# Reshaping a Nanobody Interface, One Substitution at a Time

Target, the phage head morphogenesis domain-containing protein from *Notoacmeibacter ruber*: MLLPAESVPVIGWLRRELRLLIERKAIARQFNAIADEQWRKIVAQIGSQFPGPLTDRDRPNLSALRDEAISFRQVYVEERRKTPDISPEQAERQIACFERDLLKRFGADINAELQVGSGIPSYTWRFGPTCPDEYHEVREGEEFDWEKGFKDGYPGEFPTCDCYGEPLPFDDLGDEPEPEAEMDAEAGTTLNDR

Starting nanobody, the first template: QVQLVESGGGLVQAGDSLRVSCAGSGFELIMQALGWFRQAPGKEREFVASISPVGSINYADSVRGRFTISRDNAESMMYLQMNSLKPEDTAVYYCAASWSFNIKRTGENFYRYWGQGTQVTVSS

Computed backbone of the complex, before any changes:
């Protein structure tokens, strides 16, 4: 059982700081779990196609995006906890709902950053079976560039959107064999490290 | 449904200041990056400034130091304070919103929702 936060000003301040620290760590853990899941999925989907096979060495650092998610959560929490027209219980319920929506929304950004940062410039739109947006349904199988954007949205942009930007590797057009070098074909040493 | 409405445009003299405002949807707006774009007659729409949900800011080089973007999430408002206005700042100013938090992406295609624009005219 936790002590009441109102018992002493110093104790109240310490409890608030500890609560904030715990909350930041929890969001960071959830962000990292989503990033780990998305990375595993991207690696599996690329397989050996360009730019793969991908390894953990190819995984982009997402600490800046994670810090943004933590900061965003904190701005919302502070705003809701000081709102005079709602009860503290309502504020905490709204914060919990916001946190779920935030993590879903950041999931789409995590996917995009992992793909772009590991060298995957494009995606195939996969329509999510529970996505309510009919404009997203017509995008199934369409191809898009991550860096050019798309004015009608992107996969996973709403918390209720389960659409997915499936990595589009640099396939046969980018993987076409170059003409074999005629020099050095004799010993197979051309396979090395020039 | 996200809706954005600009206001505060008008005619001013070079060197004057003007503040344009953007009103939008409440809860959904605070989850979005917000930006200002402008379109001068005969030109393409261009990026002016953006602000993330947490207050990270990006400016086009042509306005840096003269313009200040800000947001008030409690009131669902975004502002652009334009100081030291020049005739080349004459344009229709649009507010825009994006679900992407990467405000370094300045292309208009990253912004999903748009206002109808407000005219700013700077006379010599």
């Amino acid at each position: 059982m936790l002590l009441p936060a109102e018992s002493v000003p110093v104790i109240g301040w310490l409890r608030r700081e500890l609560r904030l620290l715990i909350e930041r760590k929890a969001i960071a853990r959830q962000f990292n779990a989503i990033a780990d899941e998305q990375w595993r999925k991207i690696v599996a989907q690329i397989g050996s196609q360009f730019p793969g096979p991908l390894t953990d060495r190819d995984r982009p650092n997402l600490s800046a995006l994670r810090d943004e998610a933590i900061s965003f959560r904190q701005v919302y929490v502070e705003e809701r906890r000081k709102t005079p027209d709602i009860s503290p219980e309502q504020a905490e319920r709204q914060i919990a709902c916001f946190e779920r929506d935030l993590l879903k929304r950041f999931g789409a950004d995590i996917n995009a950053e992992l793909q772009v940062g590991s060298g995957i410039p494009s995606y195939t739109w996969r329509f999510g079976p529970t996505c309510p947006d009919e404009y997203h349904e017509v995008r199934e199988g369409e191809e898009f560039d991550w860096e050019k954007g798309f004015k009608d949205g992107y996969p996973g942009e709403f918390p209720t959107c389960d659409c997915y930007g499936e990595p589009l590797p640099f396939d046969d057009l980018g993987d076409e064999p170059e003409p074999e070098a005629e020099m050095d074909a004799e010993a197979g040493t051309t396979l090395n490290d020039r | 449904q996200v809706q954005l409405v600009e206001s505060g445009g008008g005619l001013v003299q070079a060197g004057d200041s003007l503040r344009v405002s953007c009103a939008g949807s409440g809860f959904e707006l605070i989850m979005q990056a917000l930006g200002w774009f402008r379109q001068a007659p005969g030109k393409e729409r261009e990026f002016v400034a953006s602000i993330s949900p947490v207050g990270s800011i990006n400016y086009a080089d042509s306005v840096r130091g003269r313009f200040t973007i800000s947001r008030d999430n409690a009131e669902s408002m975004m502002y652009l304070q334009m100081n030291s206005l020049k005739p080349e700042d004459t344009a229709v100013y649009y507010c825009a919103a994006s679900w992407s938090f990467n405000i370094k992406r300045t292309g208009e295609n990253f912004y999903r929702y748009w206002g109808q624009g407000t005219q700013v005219t700077v006379s010599s």

Every structure and every shift in binding described here is a computed prediction, not a laboratory measurement; residues are numbered sequentially along each chain.

## CDR2 beside the target's E68

The first mutant carries S56D. In the template, the binder's S56, in CDR2, sits at the edge of the interface, with only light contact to the target's E68. The substitution swaps a small polar side chain for a negatively charged one.

S56D is predicted to be harmful, so the template keeps S56. The model does not settle on a clear position for D56. A likely reason is charge: aspartate and the target's glutamate are both negative and should repel each other.

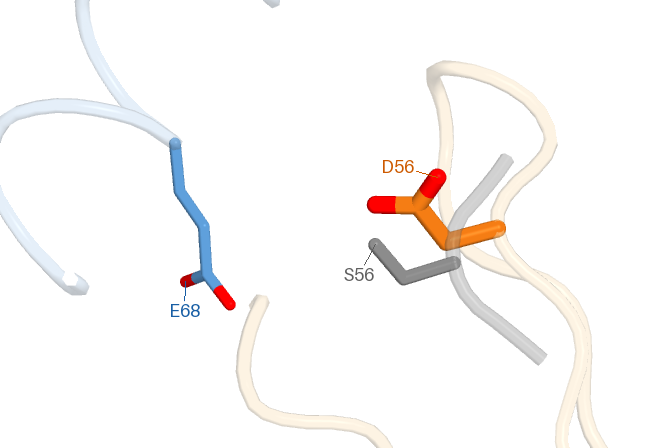
S56D in close-up, with the old side chain in gray, the new one in orange and the target's E68 in blue. These views use one predicted model apiece and draw its polar contacts as dashes; the text follows the consensus of the predictions, so the two can differ.

The next mutant carries S52T, also in CDR2. The binder's S52 hydrogen-bonds to the target's E68. Threonine keeps the hydroxyl group and adds a methyl group.

The substitution is predicted to be harmless, neither gaining nor losing noticeably, and the template stays unchanged. T52 still hydrogen-bonds to E68, and the neighboring V54 picks up a contact with the target's V75. The preserved hydroxyl probably explains why so little changes.

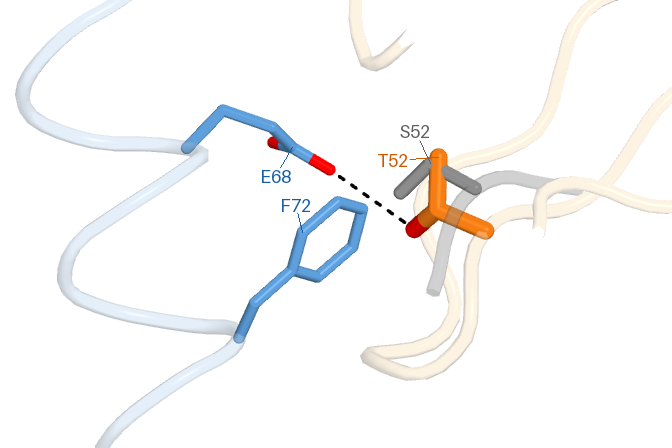
S52T in close-up, with the target's E68 and F72.

## CDR3 along the target's 146–157 loop

Now N109G, in CDR3. The binder's N109 packs against the target's G149, within a loop that also presents W146, E147 and K148. Glycine removes the side chain altogether.

Predicted affinity increases, and G109 is carried forward into the template. The backbones of G109 and the target's K148 now hydrogen-bond to each other, and the binder's F110 extends its contacts to W146 and Y154. There is a cost: R112 loses its salt bridge with E157 and its packing on D152. Glycine's small size may let the two chains come closer here.

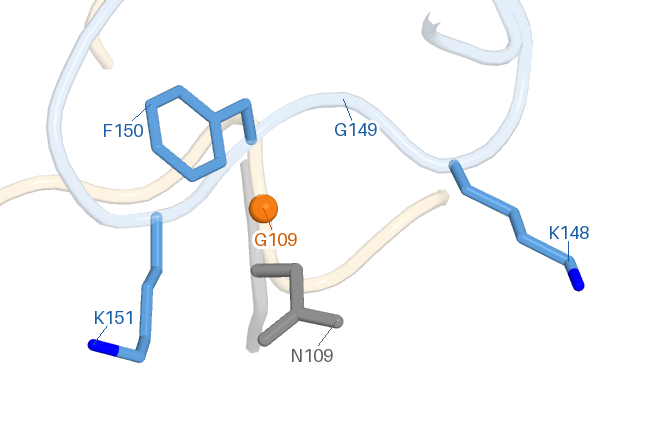
N109G in close-up, with the target's K148, G149, F150 and K151.

The following mutant combines two CDR3 substitutions, E108Y and F110N. In the template, E108 has only a slight contact with the target's K148, while F110 lies against W146, E147, K148, G149 and Y154. One substitution adds an aromatic ring; the other removes one.

The pair ranks worse, and neither substitution is kept. Y108 still makes only slight contact with K148. N110 hydrogen-bonds to the backbone of E147 but loses the broad packing of phenylalanine. Elsewhere, the binder's R105 trades its salt bridge with E113 for one with D109, and R112 regains E157. The lost aromatic surface at 110 is a plausible cause, though this mutant cannot separate the two substitutions.

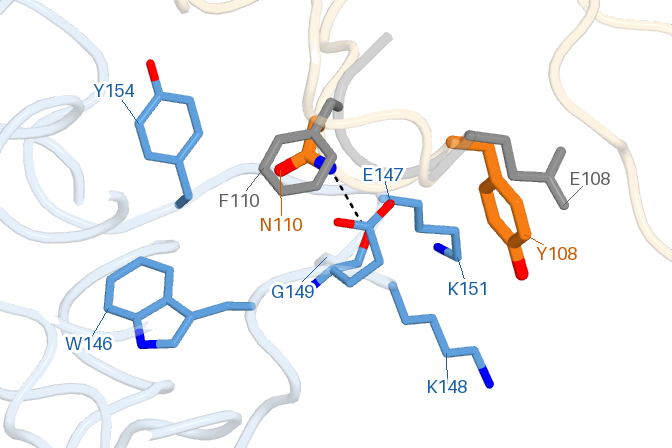
E108Y and F110N in close-up, with the target's W146, E147, K148, G149, K151 and Y154.

W99Q changes a large aromatic residue of CDR3 into a smaller polar one. The binder's W99 packs on the target's G153 and E157, and its backbone hydrogen-bonds to the target's R105.

The modelled interaction gets neither clearly stronger nor weaker, and the template keeps W99. Q99 still packs on E157, and its side chain now hydrogen-bonds to the target's R105. R112 regains its salt bridge with E157, whereas F110 loses K148 and G149. The new polar contact may make up for the lost aromatic surface.

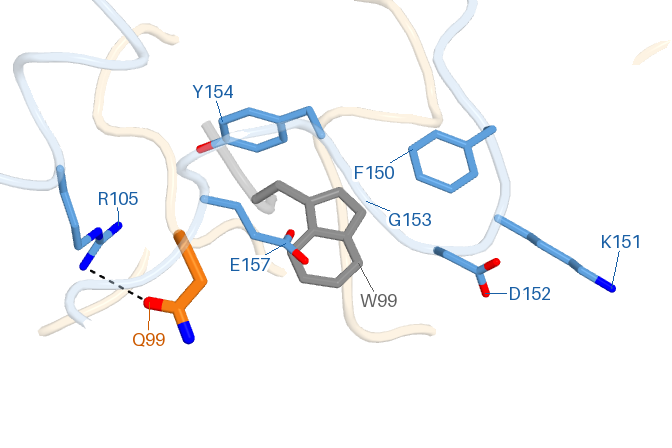
W99Q in close-up, with the target's R105, F150, K151, D152, G153, Y154 and E157.

## CDR2 against the target's F72

Another double mutant carries P53I and V54Q, side by side in CDR2. The binder's P53 packs on the target's F72, and V54 packs on S71. Isoleucine stays hydrophobic, while glutamine brings a longer, polar side chain.

The pair is predicted to be harmful, and the template keeps both original residues. Yet I53 still packs on F72, and Q54 packs on S71 and E68, with a backbone hydrogen bond to E68. W99 gains a contact with P159 and R112 a salt bridge with E157, while G109 loses its backbone hydrogen bond with K148. These contacts do not clearly explain the decline, nor do they show which substitution is responsible.

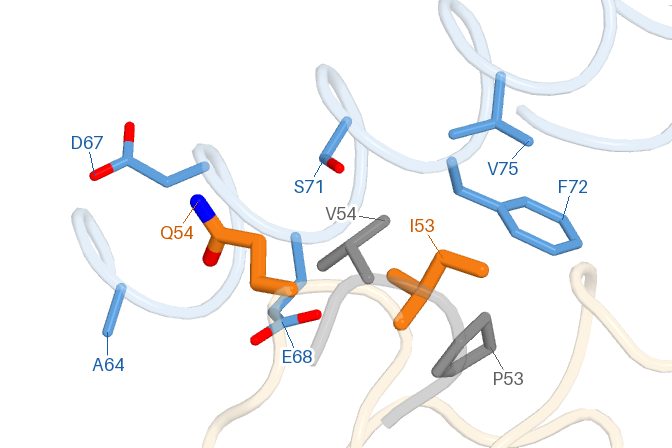
P53I and V54Q in close-up, with the target's A64, D67, E68, S71, F72 and V75.

## Charge and aromatic surface in CDR3

The next mutant tests R105N. The binder's R105, in CDR3, forms a salt bridge with the target's E113. Asparagine is polar but shorter and uncharged.

Predicted affinity falls, and R105 remains in the template. N105 has only slight contact with the target's W146 and E147, and the neighboring F110 no longer packs on E147 or K148. The likely reason is the loss of the positive charge that pairs with E113.

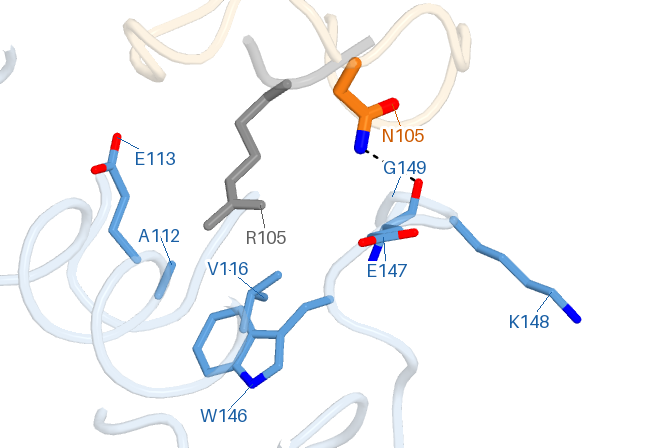
R105N in close-up, with the target's A112, E113, V116, W146, E147, K148 and G149.

F110W exchanges one aromatic residue for a larger one. The binder's F110 packs on the target's W146, E147, K148, G149 and Y154.

This mutant ranks better than its template, and W110 is carried forward alongside G109. The tryptophan packs on W146, G149 and Y154, and its side chain hydrogen-bonds to the backbone of W146. Nearby, N102 packs on E113, G109 gains a backbone-to-backbone hydrogen bond with F150, and R112 forms a salt bridge with E157. Tryptophan probably suits this spot because it offers a broad aromatic surface and can also hydrogen-bond.

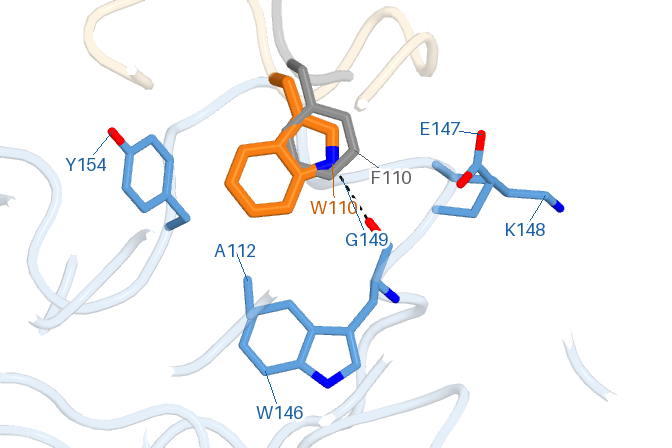
F110W in close-up, with the target's A112, W146, E147, K148, G149 and Y154.

## CDR2 and CDR1 over the target's helices

V54T replaces a hydrophobic CDR2 side chain with one of similar size that carries a hydroxyl. The binder's V54 packs on the target's E68, S71 and F72.

The substitution is predicted to be harmless, with no real change in affinity, and V54 stays. T54 keeps all three packing contacts and adds a hydrogen bond to E68. Other gains are F27 on Y76, F101 on E68, and a salt bridge between the binder's R105 and E147. The similar size of the two side chains probably accounts for the preserved packing; why the added contacts bring no predicted gain is unclear.

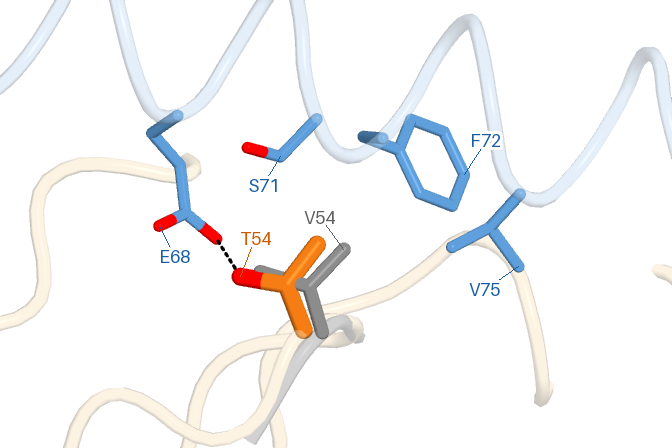
V54T in close-up, with the target's E68, S71, F72 and V75.

In CDR1, I30F comes next. The binder's I30 packs on the target's Y76, and phenylalanine offers a larger, aromatic side chain in its place.

Predicted affinity holds steady, and the template retains I30. F30 makes only faint contact with F72 and Y76, so the extra size does not turn into extra packing. This position appears to matter little to the prediction.

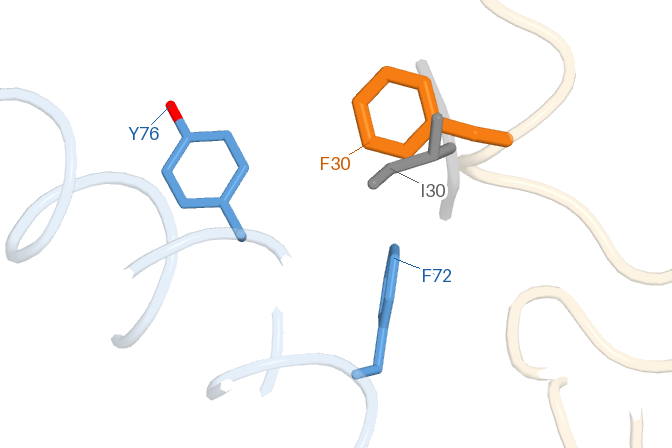
I30F in close-up, with the target's F72 and Y76.

## CDR3 beside the target's D152, E157 and D109

R112L removes a positive charge from CDR3. The side chain of the binder's R112 hydrogen-bonds to the backbone of the target's D152 and forms a salt bridge with E157.

The modelled interaction gets weaker, so R112 is retained. L112 packs on G153 but can replace neither polar contact. W99 gains a backbone hydrogen bond to the target's R105 and packing on Y154, while G107 loses a backbone hydrogen bond with E147. Losing a positive charge in an acidic part of the target is the likely problem.

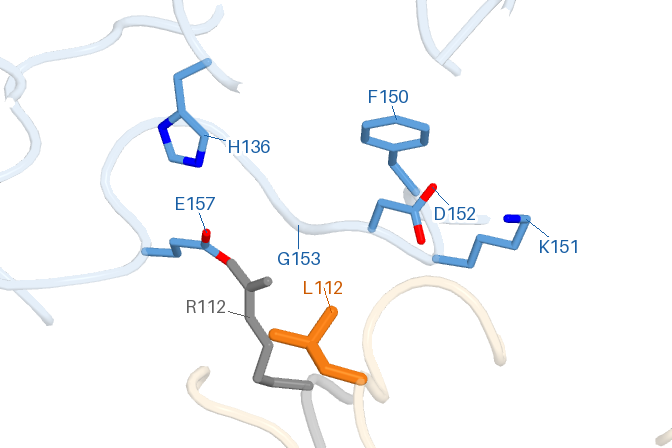
R112L in close-up, with the target's H136, F150, K151, D152, G153 and E157.

The next substitution is S100T, again in CDR3. The binder's S100 hydrogen-bonds to the target's D109 through its side chain and to Y154 through its backbone, and it also packs on Y154.

Predicted affinity is essentially unchanged, and S100 stays. T100 keeps both hydrogen bonds but not the packing on Y154, and R112 loses its hydrogen bond to the backbone of D152. Serine and threonine share a hydroxyl, which probably explains the close match.

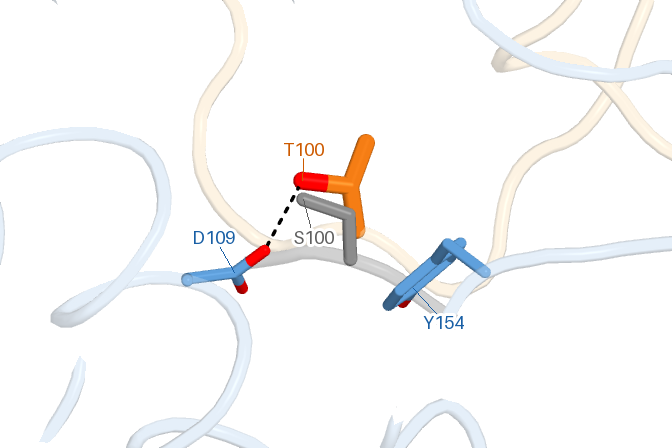
S100T in close-up, with the target's D109 and Y154.

## CDR1, CDR2 and CDR3 around the target's F72

One mutant joins M31Q in CDR1 with V54T in CDR2. The binder's M31 packs on the target's F72 and F98; V54 packs on E68, S71 and F72.

The pair ranks level with the template, which keeps M31 and V54. Q31 holds on to F72 but loses F98, while its backbone hydrogen-bonds to the target's R105. T54 again keeps its packing and adds a hydrogen bond to E68. W99 gains a backbone hydrogen bond to the target's R105, and W110 packs on A112. The new polar contacts may offset the lost packing, but the pair does not reveal what each substitution contributes.

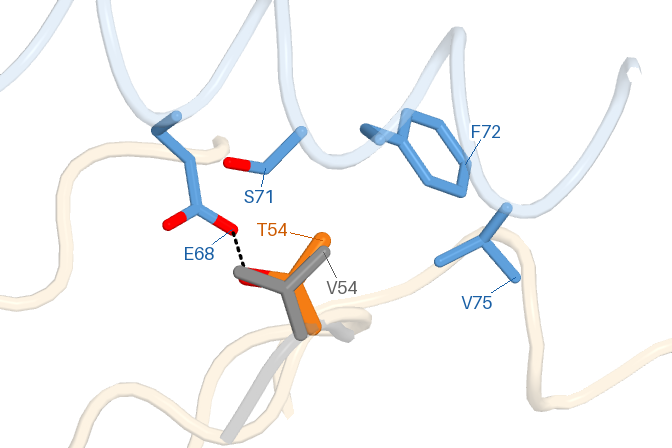
V54T in close-up, with the target's E68, S71, F72 and V75.

Another pair brings together P53V in CDR2 and F101L in CDR3. The binder's P53 packs on the target's F72. F101 packs on F72, L102 and R105, and its backbone hydrogen-bonds to D109.

The pair is predicted to be helpful, and both V53 and L101 enter the template. V53 still packs on F72. L101 keeps its earlier contacts and adds F106. The backbones of M31 and W99 now hydrogen-bond to the target's R105, and W110 reaches A112 but leaves G149; G107 loses its backbone hydrogen bond with E147. Compact hydrophobic side chains probably suit this greasy patch, though the credit cannot be divided between them.

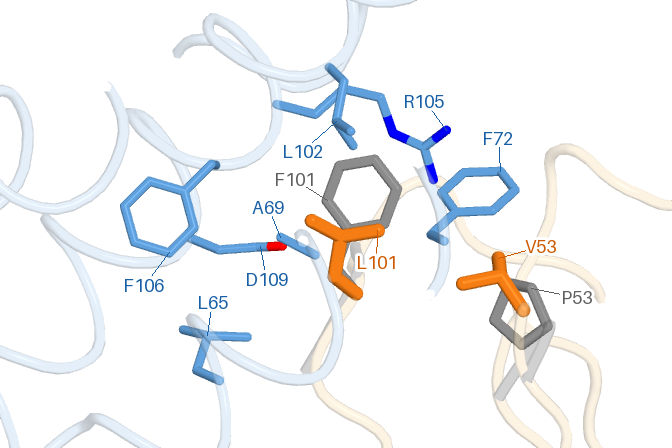
P53V and F101L in close-up, with the target's L65, A69, F72, L102, R105, F106 and D109.

## CDR3 between the target's E113 and K148

R105A and G109I arrive together. The binder's R105 packs on the target's E113 and forms a salt bridge with it, while G109 shares a backbone-to-backbone hydrogen bond with K148.

Predicted affinity decreases sharply, and the template keeps R105 and G109. A105 has no lasting contact with the target. I109 packs on W146, G149 and Y154, but the hydrogen bond with K148 is gone. Also lost are hydrogen bonds from S56 to E68, from the backbone of S100 to Y154, and from W110 to the backbone of W146. W99 gains P159 and I103 gains E68. Losing the arginine's charge probably contributes, but the share due to isoleucine is unknown.

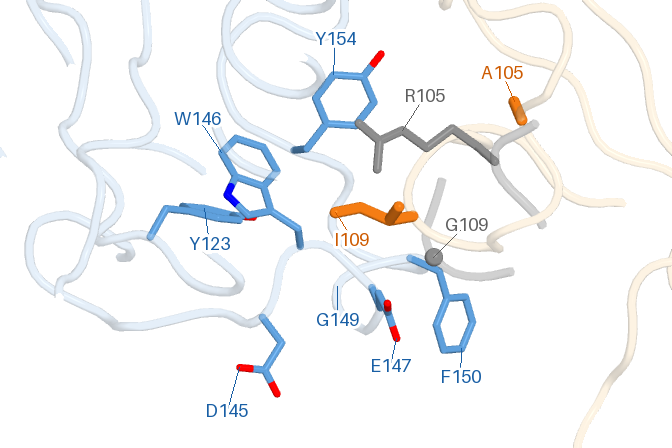
R105A and G109I in close-up, with the target's Y123, D145, W146, E147, G149, F150 and Y154.

S100T returns, this time on the template that contains V53 and L101. The binder's S100 hydrogen-bonds to the target's D109 and, through its backbone, to Y154.

Again the substitution is predicted to be harmless, without a meaningful gain, and S100 remains. T100 makes the same two hydrogen bonds, as expected if the shared hydroxyl is what matters.

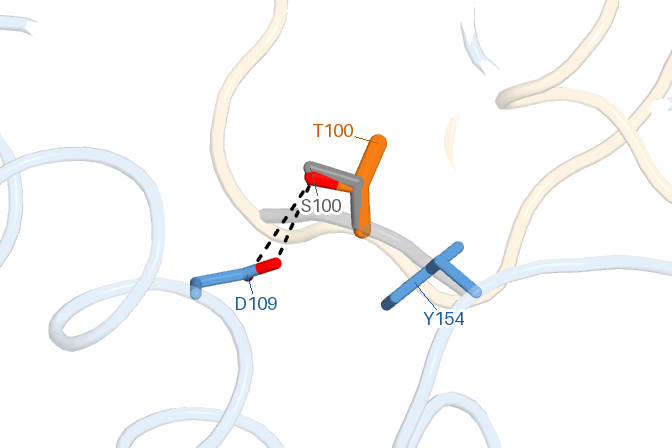
S100T in close-up on the updated template, with the target's D109 and Y154.

G107S adds a small polar side chain to CDR3. The binder's G107 has only light contact with the target's E147 and K148.

The mutant ranks about equal to the template, which keeps G107. S107 packs on K148 and its side chain hydrogen-bonds to that residue's backbone, but G109 loses its own backbone hydrogen bond with K148. One contact may simply be traded for another.

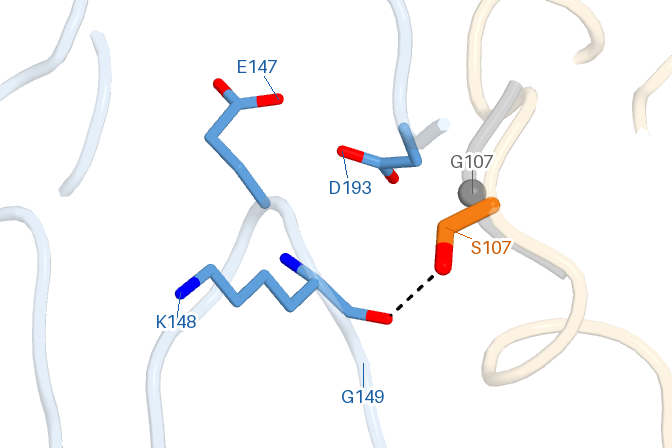
G107S in close-up, with the target's E147, K148, G149 and D193.

## The best design and what this target wants

The overall best design is the template carrying N109G, F110W, P53V and F101L. It is predicted to bind far better than the starting nanobody.

Best design: QVQLVESGGGLVQAGDSLRVSCAGSGFELIMQALGWFRQAPGKEREFVASISVVGSINYADSVRGRFTISRDNAESMMYLQMNSLKPEDTAVYYCAASWSLNIKRTGEGWYRYWGQGTQVTVSS

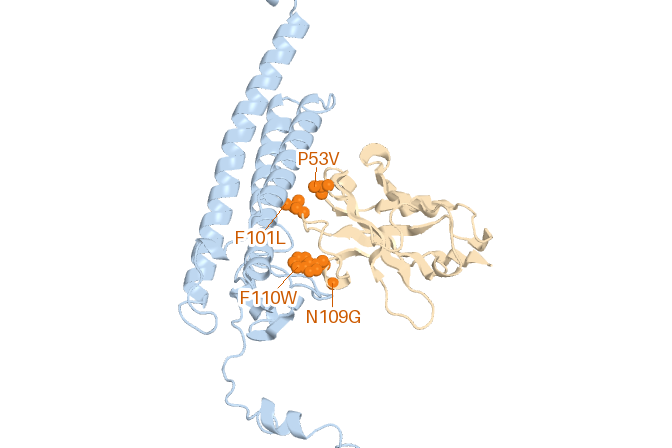
The whole final complex, with the target in pale blue, the binder in pale orange and the side chains that differ from the start shown as orange spheres.

The predictions favor positive charge at two CDR3 positions. The binder's R105 pairs with the target's E113, and R112 pairs with D133 and E157. Replacing either arginine with an uncharged residue is predicted to be harmful, even when the new side chain finds other contacts.

Position 110 favors a large aromatic residue, with tryptophan ahead of phenylalanine beside the target's W146 and Y154. Asparagine there ranks worse, though only in company with E108Y. Position 109 favors glycine over asparagine; isoleucine appears only in the sharply weaker pair with R105A, so its own effect is uncertain.

Around the target's F72, valine at 53 and leucine at 101 are favored as a pair. Hydrophobicity alone is no guarantee, since I53 appears in a weaker mutant, together with Q54. Position 54 accepts valine or threonine.

Near the target's E68, small hydroxyl side chains fit: serine or threonine at 52, and serine at 56. A negative charge at 56 is best avoided. Serine and threonine also serve equally well at 100, beside D109.

Other positions look more forgiving. W99 tolerates glutamine, I30 tolerates phenylalanine, and G107 tolerates serine, all with little predicted change. The predictions therefore favor protecting the two arginines and the aromatic residue at 110 first, then adjusting the hydrophobic fit around F72.